The target is serine acetyltransferase.

Target sequence: MFKTIRHDINWILENDPAARNGFEVILLYPCIHALIMHRIAHGLYKINLKFIARLLSQISRFFTGIEIHPGAQIGKGFFIDHAMGVVIGETAVIGNDVIMYHGVTLGGTGKETGKRHPTIGNNVIIGAGAKVLGNISIGDGVKIGANSVVLKDVPPYCTAVGVPAKIVKVRKED

Starting minibinder: SLAEEYEEAERLLTSIFFEVLGNAKNGAEFFFYIGLSIFFFAEVGEADEERPLTPKDIRERAEKFREKARALAQ

Predicted starting complex, target first:
Amino acid sequence: MFKTIRHDINWILENDPAARNGFEVILLYPCIHALIMHRIAHGLYKINLKFIARLLSQISRFFTGIEIHPGAQIGKGFFIDHAMGVVIGETAVIGNDVIMYHGVTLGGTGKETGKRHPTIGNNVIIGAGAKVLGNISIGDGVKIGANSVVLKDVPPYCTAVGVPAKIVKVRKED
Amino acid sequence: SLAEEYEEAERLLTSIFFEVLGNAKNGAEFFFYIGLSIFFFAEVGEADEERPLTPKDIRERAEKFREKARALAQ
């Protein structure tokens, strides 16, 4: 856990010009508070203490404004800028070094059971207020425009915007 | 069944969590006991993944946590 949290803090420092040092991030950034709480809740979730895991997630939501279901799998280097109003569903999978903004939803679209939330690759940026819905895949290096509604897979290194989202740019892998 | 035993251990954990919060005499103590409980839950969730805690282990740790919290409330 400590190595992952240190990576998360460093990722924030690398990607938020306003962040001055790790002490400031630990004390003042709701994203890191929610991540610490989520990684604890996820540990409890994996050993079938699901009610307590969910309870910790709700305590975290109360204090941070960020709702992450304890079942969500989040890689290292997760930064949510501003962060209030983010919702991440139970079966969401998020890769490494992802940047997200306030008001993003990683949600489902219906009454499906099992895997029903998005799978987000590595190095993805999800603009403020975007809704990424259903059991869809967002490839590595994708950028999703603010307030977009993404209902279909997005191939790696594409930019998708709009309601419903359309691919508007294809980039070369760097 | 093992699943039922985990559910019973979780009910005990939940009951003890709320009892521990009930030790608080003011707002500052309330947040102290929340923090104490979060550290306890982190330890439970971080137990050796190769040999995860059994329902009996969880109940024993929960009871010790309750006793520790009661002693601090003095």
């Amino acid at each position: 856990m400590f190595k992952t949290i240190r990576h998360d803090i460093n990722w924030i420092l690398e990607n938020d010009p306003a962040a001055r040092n790790g002490f400031e991030v630990i004390l003042l950034y709701p994203c890191i508070h929610a991540l610490i709480m989520h990684r604890i809740a996820h540990g409890l979730y994996k050993i079938n203490l699901k009610f307590i895991a969910r309870l910790l997630s709700q305590i975290s939501r109360f204090f941070t404004g960020i709702e992450i279901h304890p079942g969500a799998q989040i890689g290292k280097g997760f930064f949510i800028d501003h962060a209030m109003g983010v919702v991440i569903g139970e079966t969401a999978v998020i890769g490494n070094d992802v940047i997200m903004y306030h008001g993003v939803t990683l949600g489902g679209t219906g009454k499906e059971t099992g895997k029903r939330h998005p799978t987000i690759g590595n190095n993805v940026i999800i603009g403020a207020g975007a809704k990424v819905l259903g059991n869809i895949s967002i490839g590595d290096g994708v950028k999703i425009g603010a307030n977009s509604v993404v209902l279909k897979d997005v191939p790696p290194y594409c930019t998708a915007v709009g309601v419903p989202a359309k691919i508007v740019k294809v980039r070369k892998e760097d | 069944s093992l699943a039922e035993e985990y559910e019973e251990a979780e009910r005990l954990l939940t009951s003890i969590f709320f009892e521990v919060l009930g030790n608080a005499k003011n707002g500052a103590e309330f947040f102290f006991y929340i923090g104490l409980s979060i550290f306890f839950f982190a330890e439970v969730g971080e137990a050796d993944e190769e040999r995860p805690l059994t329902p009996k282990d969880i109940r024993e740790r929960a009871e010790k946590f309750r006793e520790k919290a009661r002693a601090l409330a003095q």

All structures and changes in binding described here are predictions of a computational model, not experimental observations.

## Round 1: E49L

Problem: What happens when E49L puts a leucine in place of a glutamate on the binder's second helix?

Solution: The edit is predicted to be deleterious. Binder E49 has no lasting contact with the target, yet with leucine the model cannot place the binder reliably. No lost contact explains this, though the charged side chain may suit an exposed position better. The starting design remains the baseline.

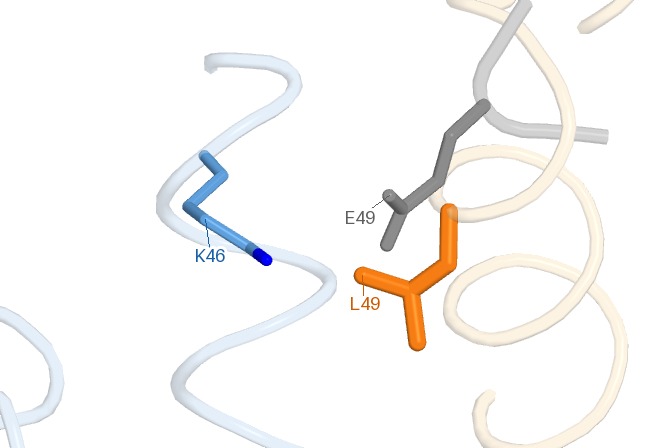
Binder edit E49L near target K46, with the old side chain in gray, the new one in orange and the target residue in blue. These views use one predicted model apiece and draw its polar contacts as dashes; the text follows the consensus of the predictions, so the two can differ.

## Round 2: L13A

Problem: How does the binder respond to L13A, which shortens a side chain on its first helix?

Solution: The predicted effect is strongly deleterious. Binder L13 rests against target I52, whereas the alanine variant has no dependable binding pose. A methyl group is probably too short to fill the leucine's space beside that hydrophobic residue. L13 stays.

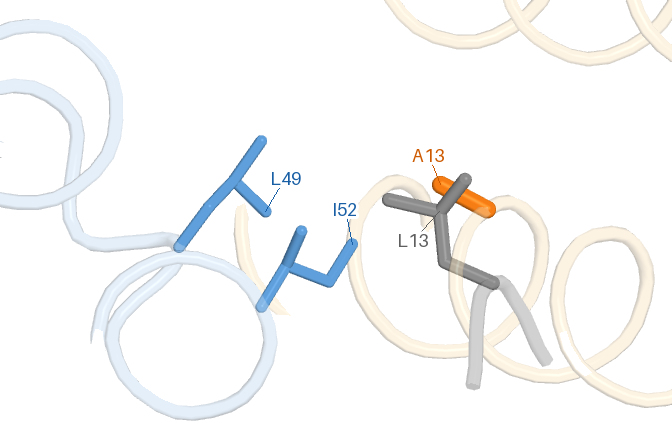
The L13A edit, shown with target L49 and I52.

## Round 3: E10V

Problem: E10V exchanges a first-helix glutamate for a small, branched hydrophobic residue. What follows?

Solution: This is predicted to be strongly deleterious. Binder E10 lies against target L49, F51 and I52 and hydrogen bonds to the backbone of target K50, F51 and I52. Valine's side chain cannot form such bonds, which may be why the variant finds no convincing pose. The baseline is unchanged.

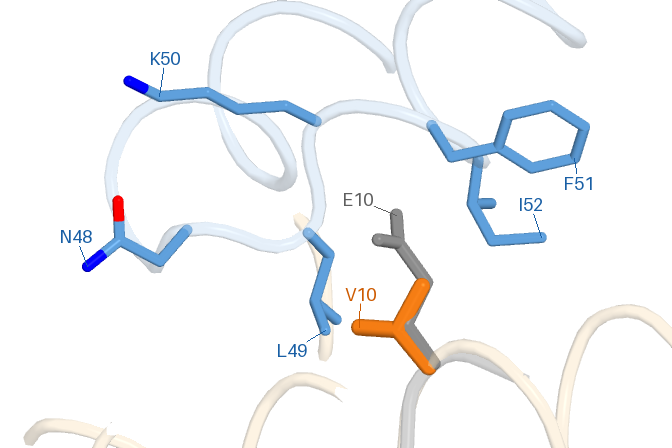
The E10V variant laid onto the earlier design's pose, beside target N48, L49, K50, F51 and I52.

## Round 4: F31H

Problem: What does swapping one ring for another, F31H, do on the second helix?

Solution: F31H is predicted to be deleterious and is set aside. Binder F31 sits against target F63, while the histidine variant's placement is uncertain. The smaller, more polar ring is plausibly a poorer match for nonpolar surroundings.

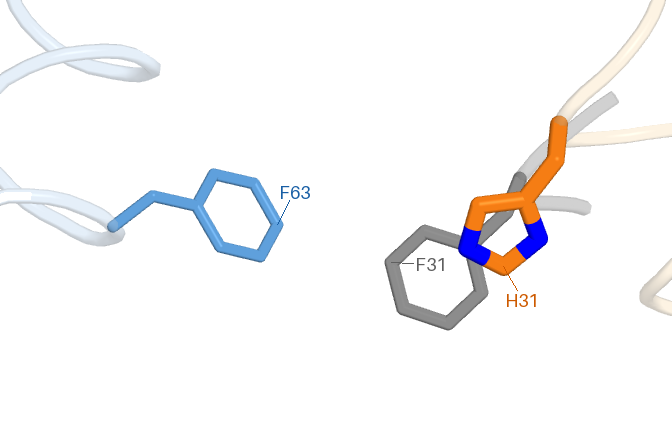
Binder position 31 before and after F31H, next to target F63.

## Round 5: E10D

Problem: E10D keeps the negative charge on the first helix but removes one methylene. How does it fare?

Solution: The edit is predicted to be strongly beneficial. Binder D10 retains the hydrogen bonds to the backbone of target K50, F51 and I52 and still leans on L49 and F51, though no longer on I52. Elsewhere, binder Y6 now meets target N48, and binder F17 reaches target I52.

This stretch of the target passes from a loop into a helix, where free backbone NH groups often welcome a carboxylate. The shorter side chain may satisfy them while letting the first helix settle closer. E10D joins the baseline.

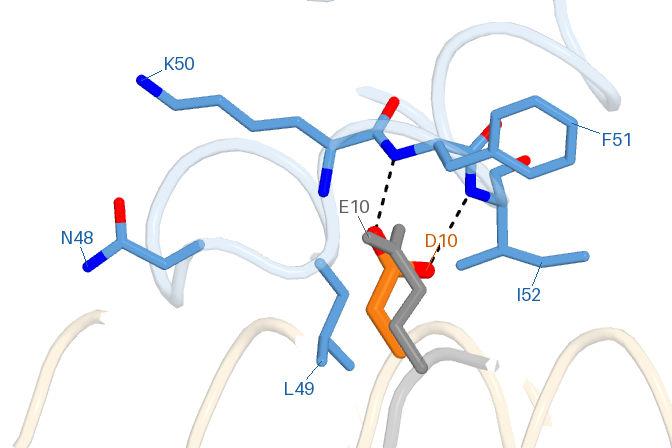
A close view of E10D with target N48, L49, K50, F51 and I52.

## Round 6: I38K

Problem: What is the effect of I38K, which brings a positive charge to the middle of the second helix?

Solution: The prediction is neutral. Binder I38 touches target M37. The lysine keeps that contact and adds target I40, while binder F17 picks up target L56. Lysine's long hydrocarbon stem can probably stand in for isoleucine, but the extra contacts bring no clear gain, and I38 stays.

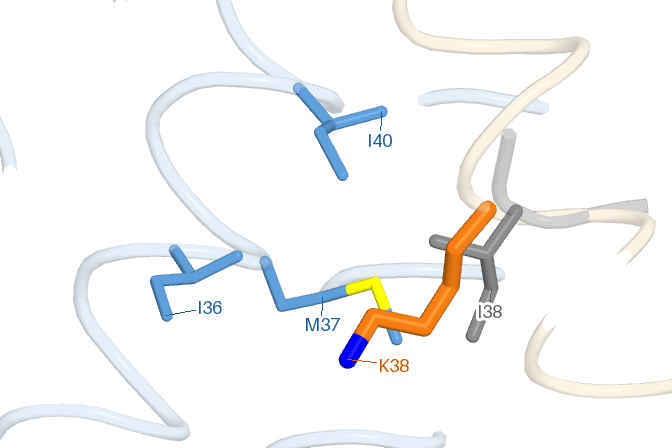
I38K alongside target I36, M37 and I40.

## Round 7: I58R

Problem: On the third helix, I58R replaces isoleucine with a long, charged arginine. What is the result?

Solution: It is predicted to be strongly deleterious. Binder I58 nestles against target L49, whereas arginine contacts target I47 instead. A likely cost is fitting a bulky, charged group beside these hydrophobic side chains. The edit is dropped.

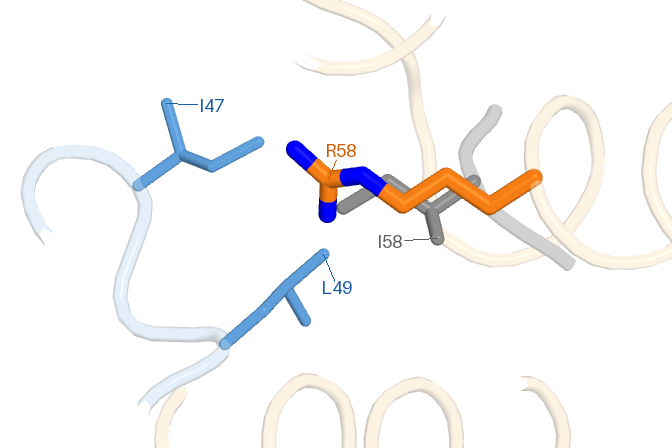
The I58R edit with target I47 and L49.

## Round 8: I58V

Problem: How does the same position respond to I58V, which trims away one carbon?

Solution: Here the edit is predicted to be neutral. Valine meets target L49 just as isoleucine does. Taken with the arginine result, this suggests that a compact, nonpolar side chain matters more than its exact length. The baseline keeps I58.

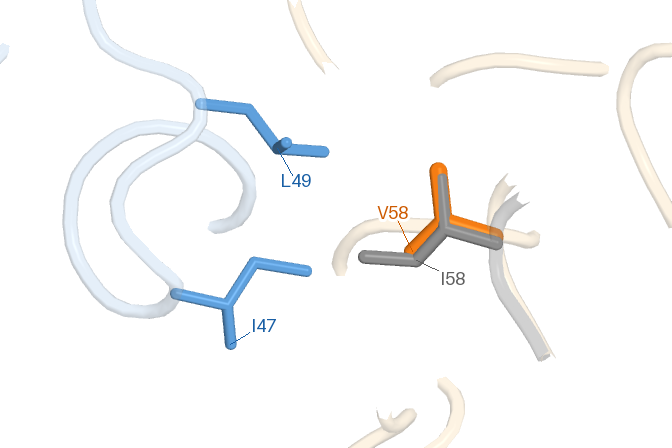
Target I47 and L49 drawn beside the binder's I58V edit.

## Round 9: E46I

Problem: What comes of E46I, which turns a second-helix glutamate into a hydrophobic residue?

Solution: A neutral effect is predicted. In this baseline, binder E46 contacts target M1, and isoleucine touches both M1 and target I40. The position seems to tolerate either chemistry, so added nonpolar contact alone is no advantage. E46 is retained.

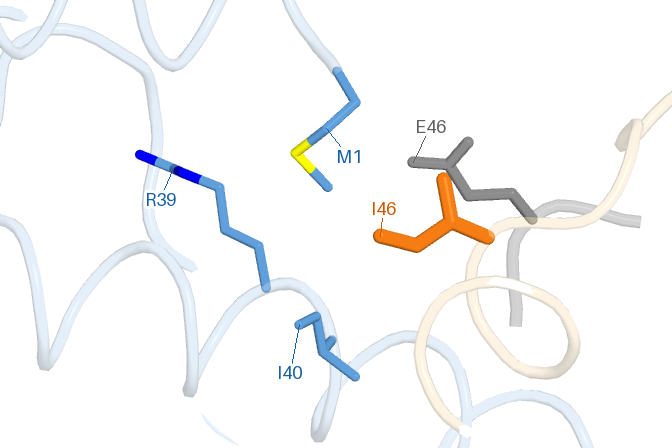
E46I in the neighborhood of target M1, R39 and I40.

## Round 10: I34L

Problem: I34L moves the branch point of a second-helix side chain without changing its size. What does that do?

Solution: The change is predicted to be beneficial. Neither residue makes sustained contact with the target, so the contacts do not explain it. One possibility is that a helix accommodates leucine more easily than isoleucine, which branches right next to the backbone. The baseline now carries E10D and I34L.

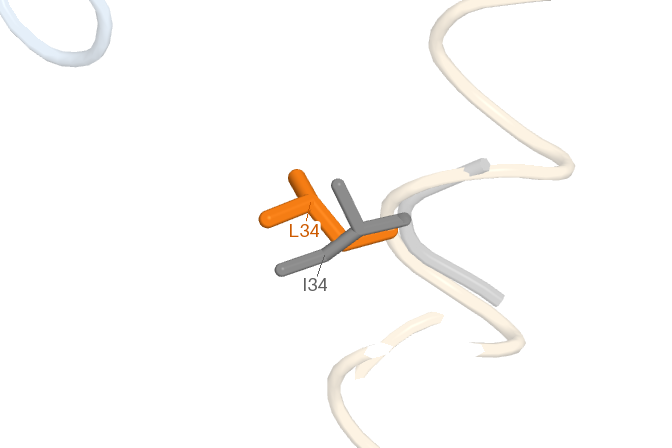
The I34L edit, with no target residue close enough to be drawn.

## Round 11: D10N

Problem: What happens when D10N replaces the first-helix aspartate with its uncharged amide counterpart?

Solution: D10N is predicted to be deleterious. Asparagine still lies against target L49 and F51 and bonds to the backbone of F51 and I52, but trades the hydrogen bond with target K50 for one with N48. Because an amide replaces one accepting oxygen with a donor and lacks the charge, it probably matches this backbone less well. D10 stays.

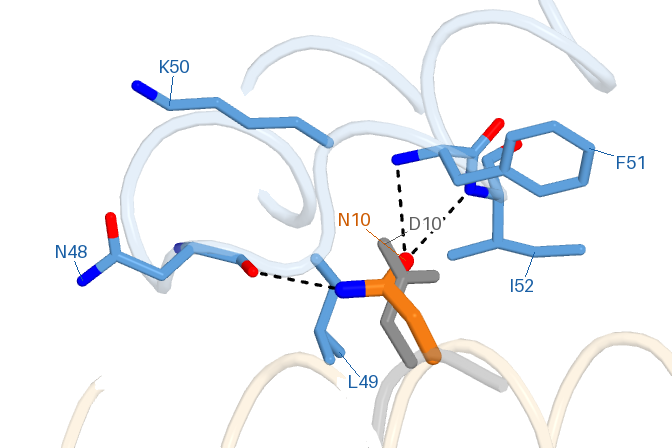
D10N shown against target N48, L49, K50, F51 and I52.

## Round 12: Y33F

Problem: Y33F removes a hydroxyl group from the second helix. How does the design respond?

Solution: The edit is predicted to be neutral. Neither ring at binder position 33 consistently engages the target, and the hydroxyl appears to matter little. The baseline keeps its tyrosine.

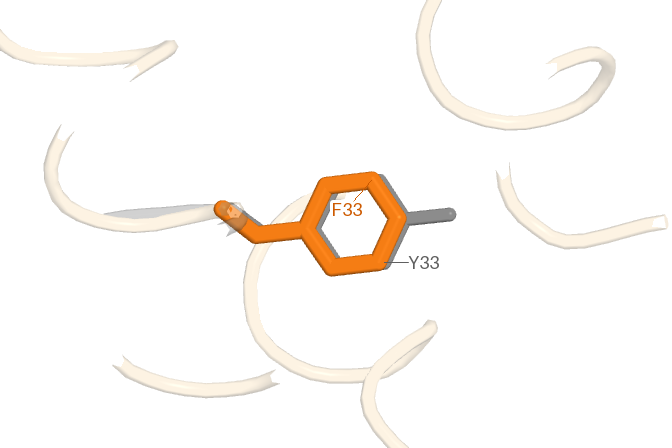
A close view of Y33F, where no target residue lies near enough to appear.

## Round 13: A9V

Problem: What does a little more bulk on the first helix, through A9V, bring about?

Solution: The predicted outcome is neutral, and A9 remains. Both alanine and valine only graze target L49. Binder I58 loses its own contact with L49 at no evident cost, which suggests that arginine's penalty in round 7 involves more than losing that contact.

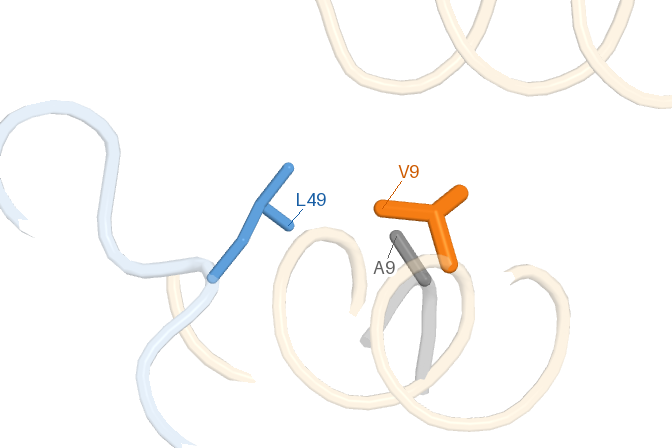
The A9V edit beside target L49.

## Round 14: F17V

Problem: How does F17V, exchanging a first-helix aromatic ring for valine, affect the design?

Solution: This edit is predicted to be strongly deleterious. Binder F17 spans target I52, L55 and I59 in this baseline, while valine merely brushes I52. Those residues form a hydrophobic strip along a target helix, and valine apparently lacks the reach to cover it. F17 is kept.

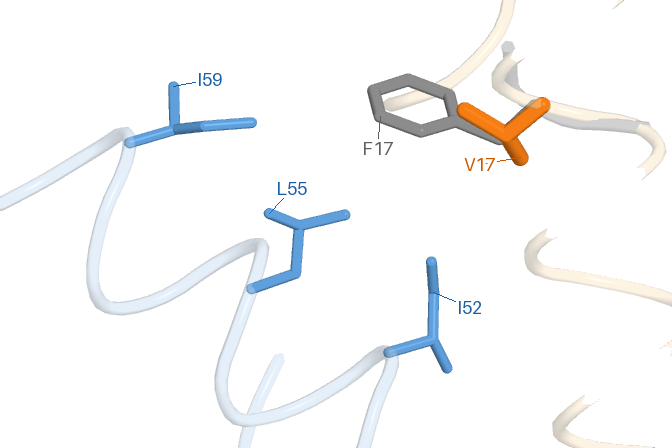
F17V facing target I52, L55 and I59.

## Round 15: I38N

Problem: I38N puts a short, polar side chain in the middle of the second helix. What is the effect?

Solution: It is predicted to be neutral. The residue's contact moves from target M37 to I40, while binder F17 gains target L56 and binder F30 gains target F63. As with lysine, small adjustments seem to absorb the change, implying that this position need not be hydrophobic. I38 stays in the baseline.

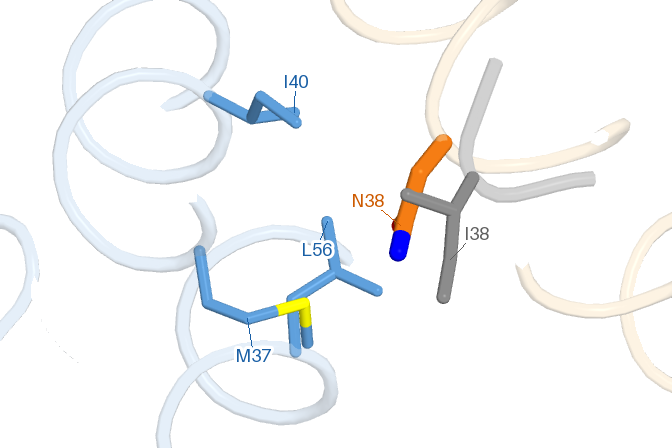
The I38N edit with target M37, I40 and L56.

## Round 16: G45V

Problem: What happens when G45V gives a second-helix glycine a branched side chain?

Solution: G45V is predicted to be beneficial. Binder G45 makes only glancing contact with target G43 and L44, whereas valine fits against both and also reaches target M1 and I40. Binder E46 gains target F2 and binder D48 gains target I47, although binder V44 parts from target L44.

Target G43 has no side chain, so it probably leaves a hollow that valine can fill. Replacing a flexible glycine may also steady the binder's helix. G45V is carried forward with E10D and I34L.

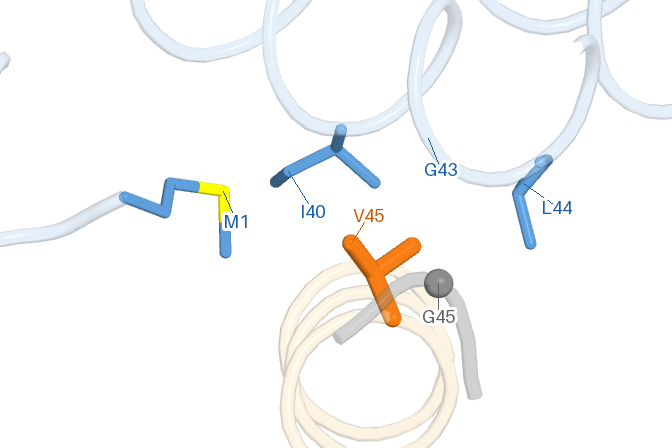
G45V among target M1, I40, G43 and L44.

## Round 17: L34S

Problem: How does the second helix take L34S, a change from leucine to a small, polar serine?

Solution: The effect is predicted to be neutral, so L34 stays. In this baseline, binder L34 just skims target F63, and serine has no persistent target contact. Leucine's earlier advantage may therefore reflect the removal of isoleucine more than any need for hydrophobic bulk. Binder F31 also loses its contact with target F63, so that contact alone is unlikely to explain the F31H result.

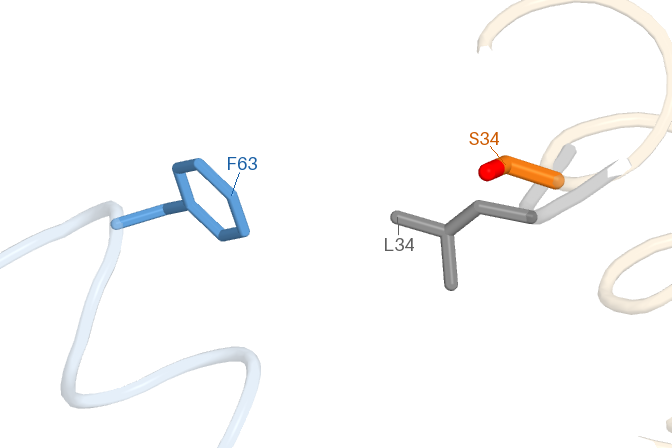
The L34S edit near target F63.

## Round 18: F41N

Problem: F41N replaces a second-helix aromatic ring with a small amide. How does it fare?

Solution: The edit is predicted to be neutral. Binder F41 contacts target L44, I52 and L56, and asparagine keeps L44 and L56. Meanwhile, binder F17 extends to target L56, and binder E46 shifts from target F2 to M1. These rearrangements may offset the missing ring. The baseline retains F41.

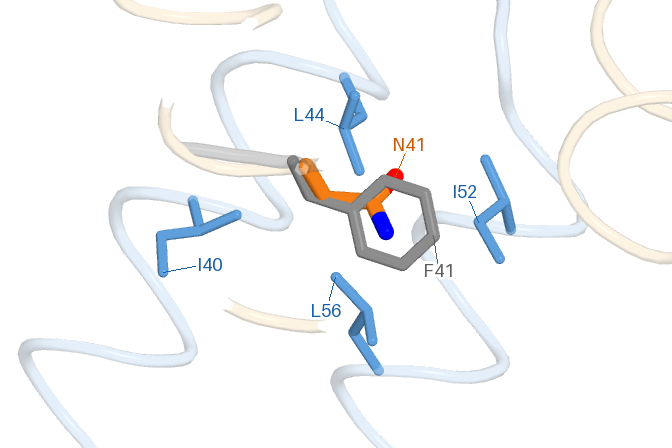
F41N shown with target I40, L44, I52 and L56.

## The resulting design

The best design overall combines E10D, I34L and G45V. Together these edits are predicted to be strongly beneficial relative to the start, and the interface is modelled with confidence.

Final sequence: SLAEEYEEADRLLTSIFFEVLGNAKNGAEFFFYLGLSIFFFAEVVEADEERPLTPKDIRERAEKFREKARALAQ

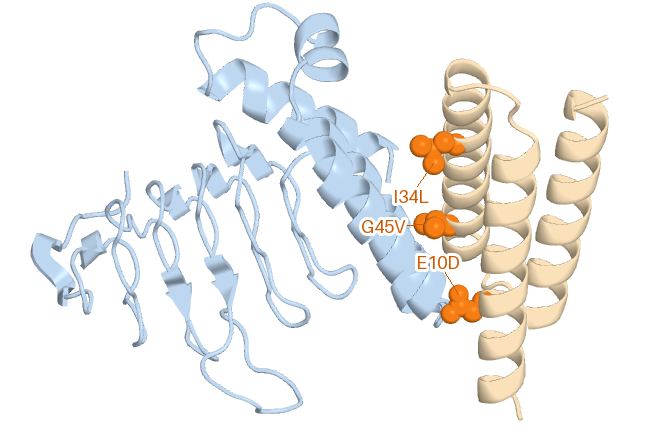
The whole final complex, with the target in pale blue, the binder in pale orange and the side chains changed by E10D, I34L and G45V as orange spheres.

## What this target wants from a binder

The predictions favor a short carboxylate at binder position 10, hydrogen bonded to the backbone of target K50, F51 and I52. Aspartate does better there than the longer glutamate or the uncharged asparagine, and valine does very poorly.

Around this anchor, they favor nonpolar side chains of suitable size: a large one such as binder F17 across target I52, L55 and I59, valine at binder position 45 against target I40, G43 and L44, and isoleucine or valine at binder position 58 near target L49. Binder L13 and F31 are also worth keeping, though their direct contacts may not be the whole reason. At binder position 34, leucine is preferred to isoleucine, with serine about as good as leucine.

Binder positions 9, 33, 38, 41 and 46 tolerate the edits tried, even where contacts change. The predictions argue against shrinking binder L13 to alanine or F17 to valine, and against placing arginine at binder position 58, histidine at 31 or leucine at 49.